The target is an acyl carrier protein from Streptomycetaceae.

Target sequence: MDQVTERIAAVLTGKFDVPADLITARASFQDLDLDSLSVVELYVTLQEEWGVPLDAEAATGDVTVGELADEVRTLLDGRRPGDD

Starting minibinder: SMPRALARALFARLRKLYRNGELDPNSPEDIDEFTRGVVRIVMPVARAGPDEFFRILREVADEAKAESDDPEERALIERVRGDVYREALARLQ

Here is the predicted structure of the unmutated complex.
């Protein structure tokens, strides 16, 4: 499991009390019983932690852990000073 | 935007709790508990841009009230908007 996915899982277990064994790349945030505010809070937390411009309009329960990890990795690879 | 997404999600949770009977609009304790919980969530965005956040909070509260024909729900939305404003402002000081 890569470092981005590991960190997302740690936030889910620590901040949102999601059981670690439920956290897989295919699990949607709705599957993990997060409501819309919790998903947006997750996005805010990750945006601050990594300094990447996550898309708040995409913060829905349909998004999976793997998809968010992919988005974060993509933003980290393409990061430029002063973007956003 | 992040402020708008947060505000919309905040009122969505509030309205769901109200409509499910899980938050009593006549209980100051229920309202205060909700307010403290959501203020913790919004503070990072409020700190980054307070004027923008407070403007958007009012706009989204007005949208939520316009979607409701229940006077008690409308009053609850306005009460929470005010409480979140005051608590967030206090923490910015």
């Amino acid at each position: 499991m890569d470092q981005v996915t590991e960190r997302i899982a740690a936030v889910l277990t620590g901040k949102f009390d999601v059981p670690a064994d439920l956290i897989t790349a295919r699990a949607s945030f709705q599957d993990l019983d997060l409501d819309s505010l919790s998903v947006v809070e997750l996005y805010v937390t990750l945006q601050e932690e990594w300094g990447v411009p996550l898309d708040a309009e995409a913060a829905t329960g349909d998004v999976t852990v793997g998809e968010l990890a992919d988005e974060v990795r993509t933003l980290l690879d393409g990061r430029r000073p002063g973007d956003d | 935007s992040m402020p708008r997404a947060l505000a919309r999600a905040l009122f969505a949770r509030l309205r769901k709790l109200y409509r499910n009977g899980e938050l009593d609009p006549n209980s100051p304790e229920d309202i205060d508990e909700f307010t403290r919980g959501v203020v913790r969530i919004v503070m990072p965005v409020a700190r980054a841009g307070p004027d923008e956040f407070f403007r958007i909070l009012r706009e989204v509260a007005d949208e939520a009230k316009a979607e409701s024909d229940d006077p008690e729900e409308r009053a609850l939305i306005e009460r929470v908007r005010g409480d979140v404003y005051r608590e967030a402002l206090a923490r910015l000081q």

Every verdict on binding here comes from scoring the interface of a predicted structure, so structures and outcomes alike are computed rather than measured.

## Design 1: M2→Y

M2, in the binder's opening loop, rests against target V44 and A56. With M2→Y, the predicted effect is strongly negative. The variant cannot be placed reliably on the target, so a poor fit for the rigid ring is only a guess. The starting design remains the running best.

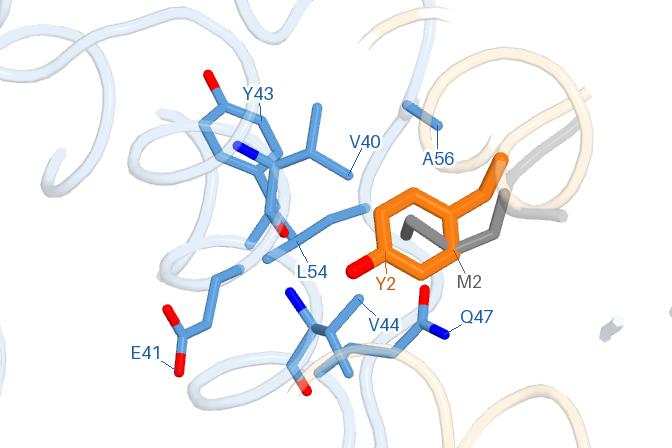
M2→Y laid onto the earlier pose near target V44, Q47 and A56, with the old side chain gray, the new one orange and target residues blue. In every panel, a dashed line is a polar contact in that particular model; the text follows the consensus of the predictions, so the two can differ.

## Design 2: A9→Q and V45→D

A9 in binder helix 1 touches target S36 and L37, while V45 in helix 2 grazes target V44. Substituting both gives a poorer predicted binder. It docks differently, with Q9 on target V44 and A56 and D45 making no lasting contact. Either added bulk or added charge could be responsible.

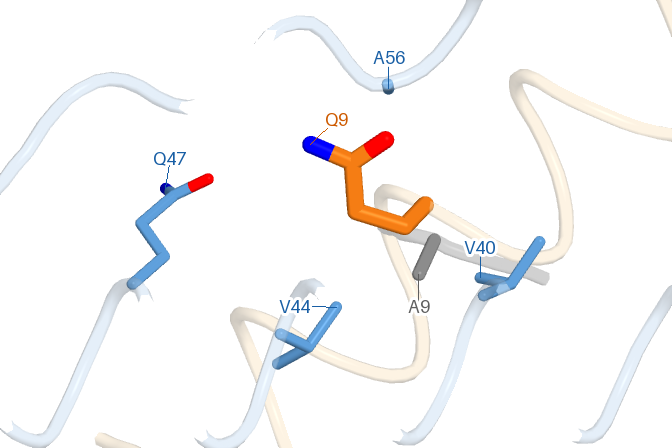
A9→Q near target V44 and A56, with the old binder laid onto the new pose.

## Design 3: G37→M

G37 in binder helix 2 has no regular partner on the target. G37→M is computed to be unfavorable. The methionine does reach target L37, a reasonable hydrophobic pairing, so the contacts leave this result unexplained.

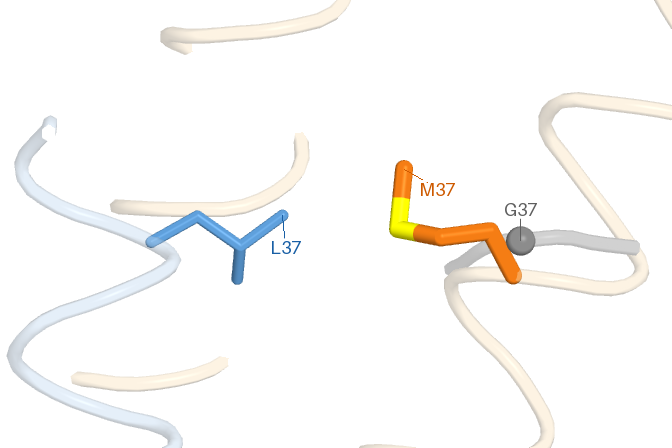
G37→M beside target L37.

## Design 4: A5→K and R13→I

In helix 1, A5 sits against target V40 and A56. R13 touches target L37, forms a salt bridge with D35 and hydrogen-bonds to S38. The double substitution is expected to make a stronger binder, and it becomes the running best.

The pose shifts. K5 lies against target D55 and E57, and I13 against S36 and L37. Binder M2 trades target V44 and A56 for Q47, R8 picks up target E57, A9 reaches target A56, and S1 loses its backbone hydrogen bond to target E57. A positive charge beside acids and a hydrophobic group beside leucine are both plausible gains, though this design cannot separate them.

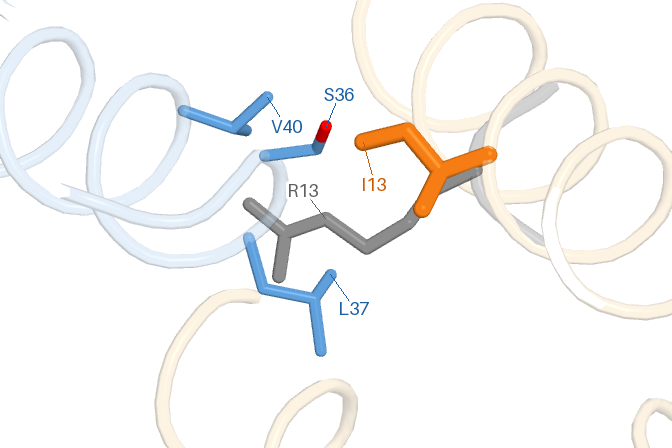
R13→I near target S36, L37 and V40, with the old binder laid onto the new pose.

## Design 5: L6→R

L6 in helix 1 now nestles against target V44 and A56. L6→R makes a much poorer predicted binder. Arginine keeps target V44 and adds a hydrogen bond to Q47 and a salt bridge with E48, but gives up A56. The polar links probably cannot repay the loss of leucine's hydrophobic fit.

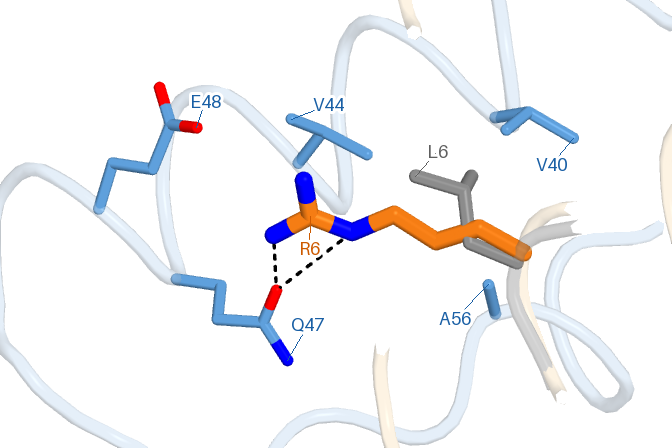
L6→R among target V44, Q47, E48 and A56.

## Design 6: R4→E and K5→E

In helix 1, R4 makes no consistent contact, while K5 lies along target D55 and E57. When both become glutamate, the predicted effect is negative. E4 still has no partner, and E5 sits close to target D55, where like charges probably repel.

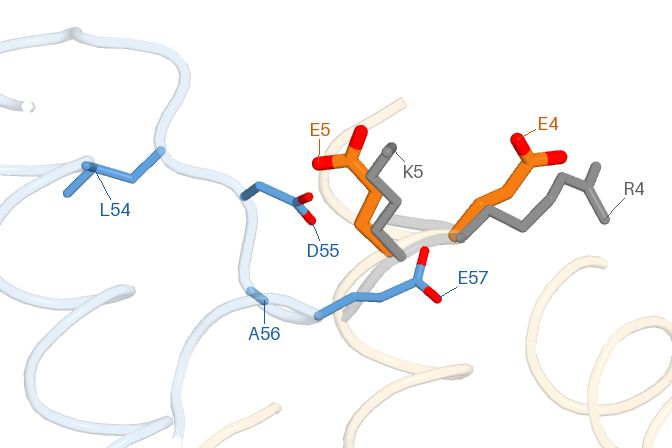
R4→E and K5→E near target D55 and E57.

## Design 7: R8→K and A9→M

Binder R8 leans on target E57, and its neighbor A9 on target A56 and E57. This variant is expected to be a far weaker binder. M9 adds target V40, but K8 lets go of E57 and binder L6 loses target V44. The larger residue at position 9 may unseat the helix, although the lysine could also contribute.

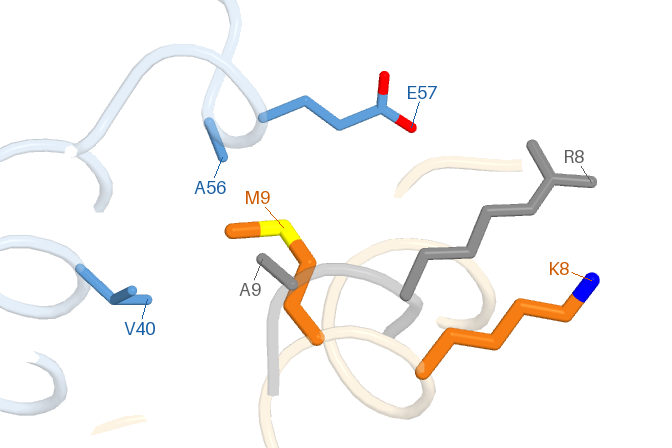
R8→K and A9→M with target V40, A56 and E57.

## Design 8: K5→R

K5→R replaces the lysine beside target D55 and E57 with another basic residue. The predicted effect is about neutral, and the running best keeps lysine. Arginine forms salt bridges with both acids, suggesting that either long, positive side chain suits this spot.

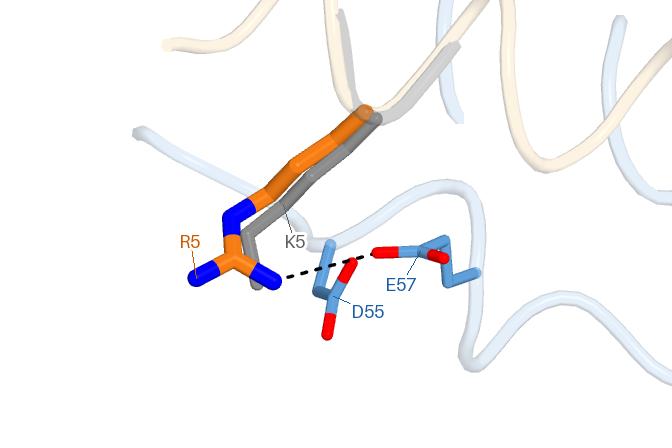
K5→R beside target D55 and E57.

## Design 9: K5→D and V38→L

Binder K5 contacts target D55 and E57, while V38 in helix 2 only brushes target L37. Together, the substitutions are computed to be highly unfavorable. L38 remains at the edge of contact, and D5 puts a negative charge near target E57. Repulsion is the likelier cause, though it is not isolated here.

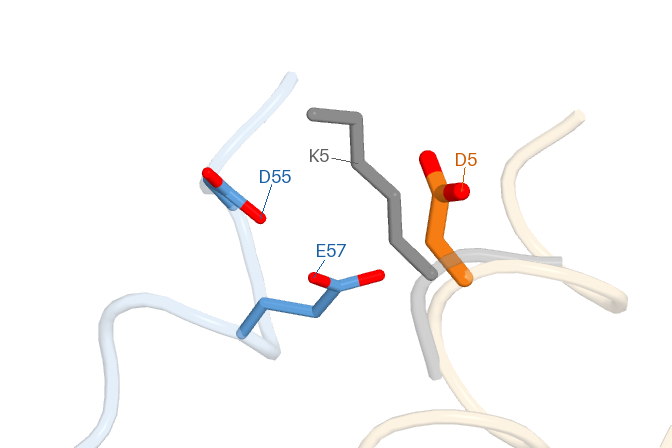
K5→D beside target D55 and E57.

## Design 10: L10→W and P44→R

L10 in helix 1 skims target L37 and V40, and P44 in helix 2 just reaches target E48. Changing both yields a much poorer predicted binder.

R44 forms salt bridges with target E41 and E48 and a hydrogen bond to T45, but also approaches the positive K15. W10 still makes little contact. Binder M2 gains target V44, while I13 and I41 lose target L37 and R40 loses its packing against target E41. Tryptophan's bulk or arginine's mixed charge environment may cost more than the new bonds return.

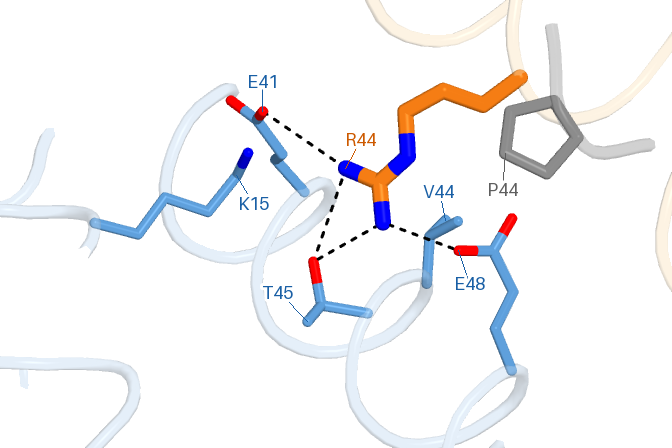
P44→R among target K15, E41, T45 and E48.

## Design 11: L6→M

L6→M keeps a hydrophobic residue where the binder meets target V44 and A56. The predicted effect is sharply negative. M6 holds V44 but not A56. Binder L10 gains target V40, yet A9 and R40 lose their packing on target E57 and E41, respectively. Leucine's branched shape seems to matter as well as its hydrophobicity.

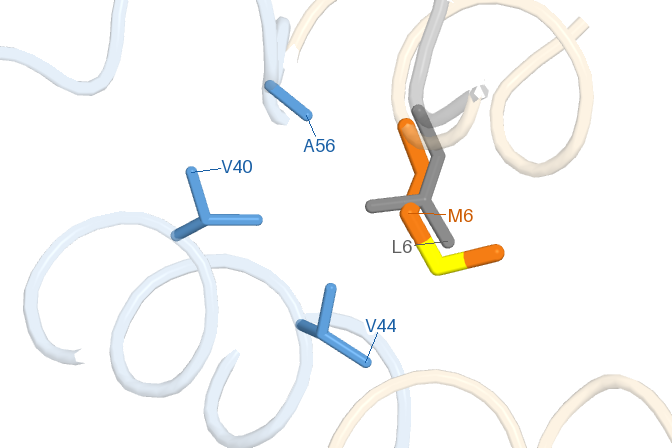
L6→M near target V40, V44 and A56.

## Design 12: A9→Y

A9→Y puts an aromatic ring where a methyl group meets target A56 and E57. The result is expected to be a much weaker binder. Tyrosine keeps both contacts, adds target V40 and A59, and hydrogen-bonds to the A59 backbone. Elsewhere, binder I41 gains target V40, but R8 comes off target E57 and R40 no longer packs against target E41. A small residue here probably lets the rest of the interface settle.

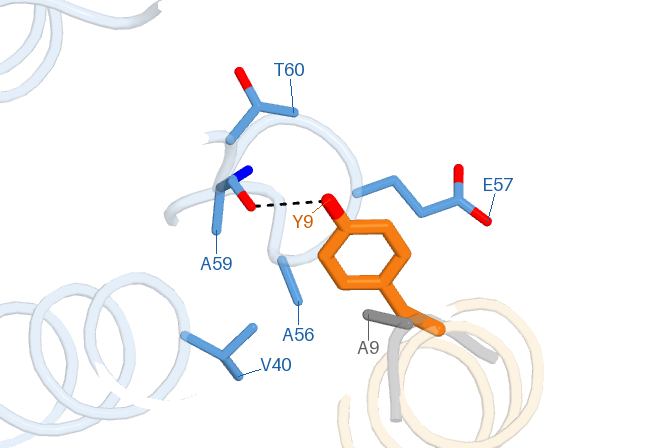
A9→Y with target V40, A56, E57 and A59.

## Design 13: K5→V

K5→V shortens and neutralizes the side chain lying along target D55 and E57. It is computed to be very unfavorable. Valine touches only E57, and the contrast with arginine suggests that this position needs reach, positive charge or both.

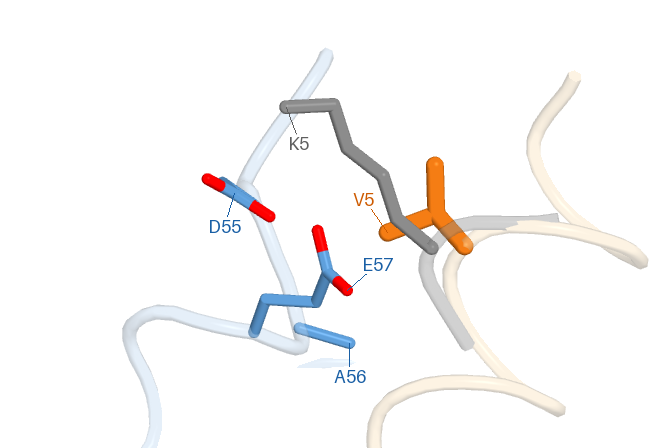
K5→V near target D55, A56 and E57.

## Design 14: I13→M

Binder I13 covers target S36 and L37. With methionine there, the design is a far poorer predicted binder. M13 keeps S36 but exchanges L37 for target V40, and binder R40 loses its packing against target E41. The compact, branched isoleucine may simply fit L37 better.

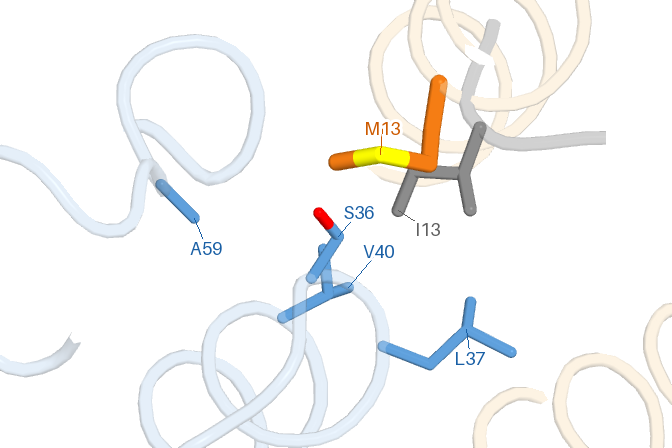
I13→M near target S36, L37 and V40.

## Design 15: K5→E and I13→R

K5→E reverses the charge facing target D55 and E57, while I13→R restores the original arginine at the position touching target S36 and L37. The predicted effect is strongly negative. In a different pose, E5 only grazes target S36, and R13 engages target L37, S38 and E41, the last through a salt bridge. The pair likely removes what holds the running best in its orientation.

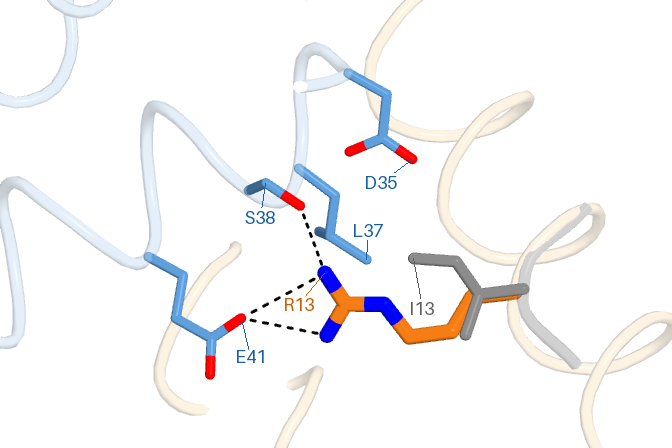
I13→R near target L37, S38 and E41, with the old binder laid onto the new pose.

## Design 16: K5→M and L10→I

Binder K5 meets target D55 and E57, and L10 lightly touches target L37 and V40. This combination is expected to be a much weaker binder. M5 retains only D55, I10 has no stable contact, and binder A9 and R40 lose packing on target E57 and E41. Methionine is nearly as long as lysine, which hints that charge matters, though L10→I may share the blame.

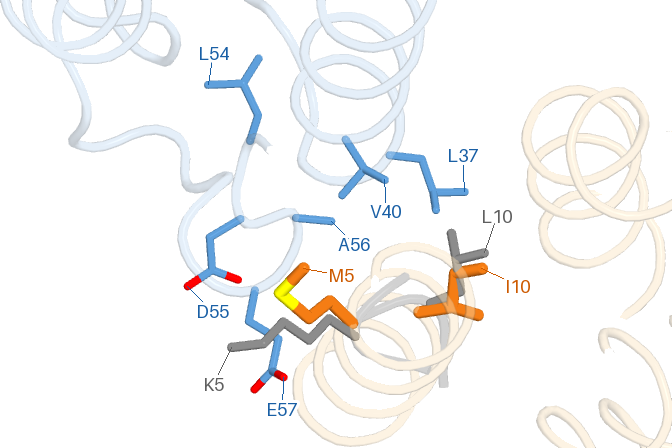
K5→M and L10→I with target L37, V40, D55 and E57.

## Design 17: P44→L

P44 in binder helix 2 makes only glancing contact with target E48. P44→L is computed to be favorable, and it joins K5 and I13 in the running best.

Leucine settles onto target V44. Binder I41 gains target V40, V45 gains target E48, and M2 moves from target Q47 to P53. Fuller hydrophobic coverage is a likely reason, and removing a proline may also steady the helix.

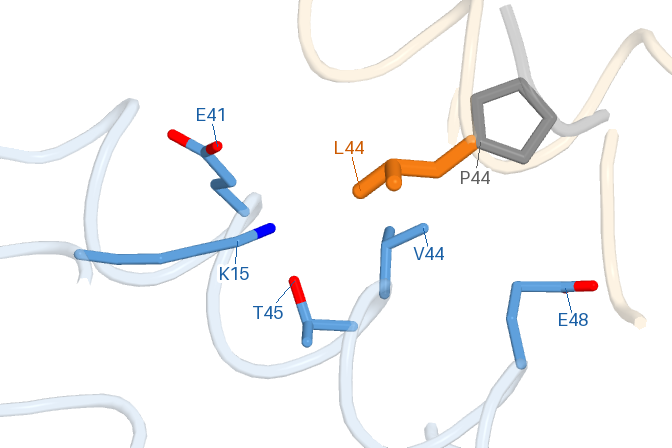
P44→L near target E41, V44 and E48.

## Design 18: R40→I and V45→L

In helix 2, R40 forms a salt bridge with target E41, and V45 rests on target E48. Replacing both produces a much poorer predicted binder. No dependable pose emerges, so there are no new contacts to read. Isoleucine cannot make the salt bridge, a plausible cost, but either substitution could be at fault.

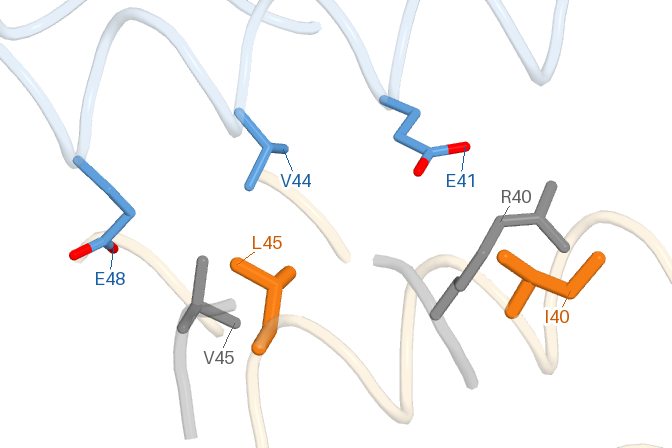
R40→I and V45→L with target E41, V44 and E48.

## Design 19: R8→K and L44→A

Binder R8 lies against target E57, and L44 against target V44. For this pair, the predicted effect is negative. K8 keeps its contact, whereas A44 only skims target V44 and E48. Lost hydrophobic packing is the likelier explanation, in keeping with the gain from P44→L alone.

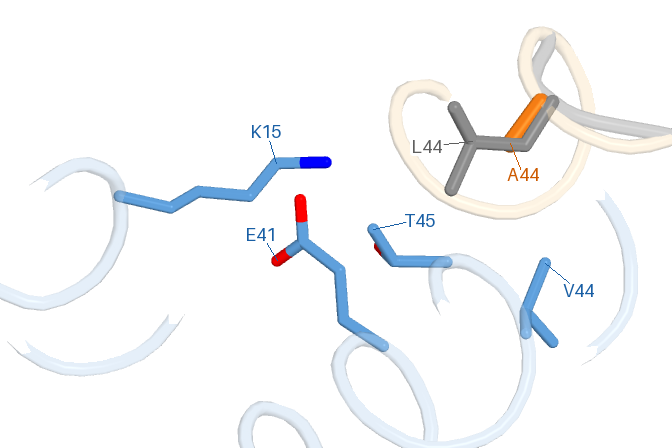
L44→A near target E41, V44 and T45.

## The overall best

Design 17, carrying A5→K, R13→I and P44→L, is the overall best. It is a far better predicted binder than the starting design, and its interface is modelled with confidence.

Final sequence: SMPRKLARALFAILRKLYRNGELDPNSPEDIDEFTRGVVRIVMLVARAGPDEFFRILREVADEAKAESDDPEERALIERVRGDVYREALARLQ

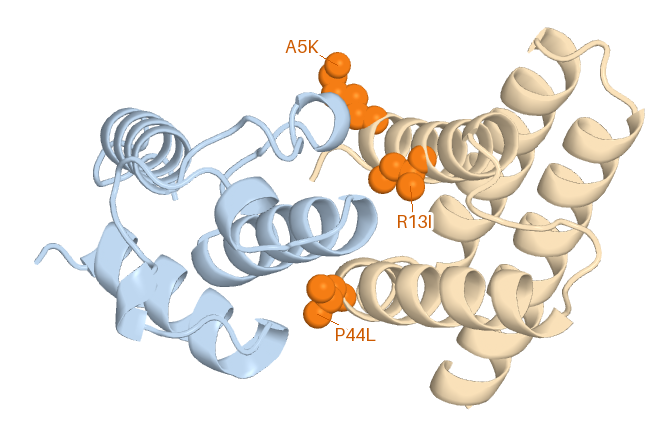
The whole final complex, with the target pale blue, the binder pale orange and side chains that differ from the start as orange spheres.

## What this target wants

The predictions favor branched hydrophobic side chains over the target's L37, V40, V44 and A56. Binder L6 spans target V44 and A56, I13 covers target S36 and L37, and L44 sits on target V44. Binder I41 lies across target L37, V40, E41 and V44, with F34 and V38 adding to the cover on L37, though I41 and F34 are never varied.

Around this patch, they favor positive charge facing the target's acids. The clearest case is lysine or arginine at binder position 5, beside target D55 and E57. Binder R8 on target E57 and R40 on target E41 fit the pattern, as does keeping V45 against target E48 for packing, but these are changed only in pairs.

The predictions also favor a small alanine at position 9 and methionine over tyrosine at position 2, which ends up against target P53, L54 and D55. They argue against acidic or neutral residues at 5, arginine or methionine at 6 and 13, and methionine at 37. Extra hydrogen bonds and salt bridges are not expected to strengthen binding when they come at the expense of existing packing.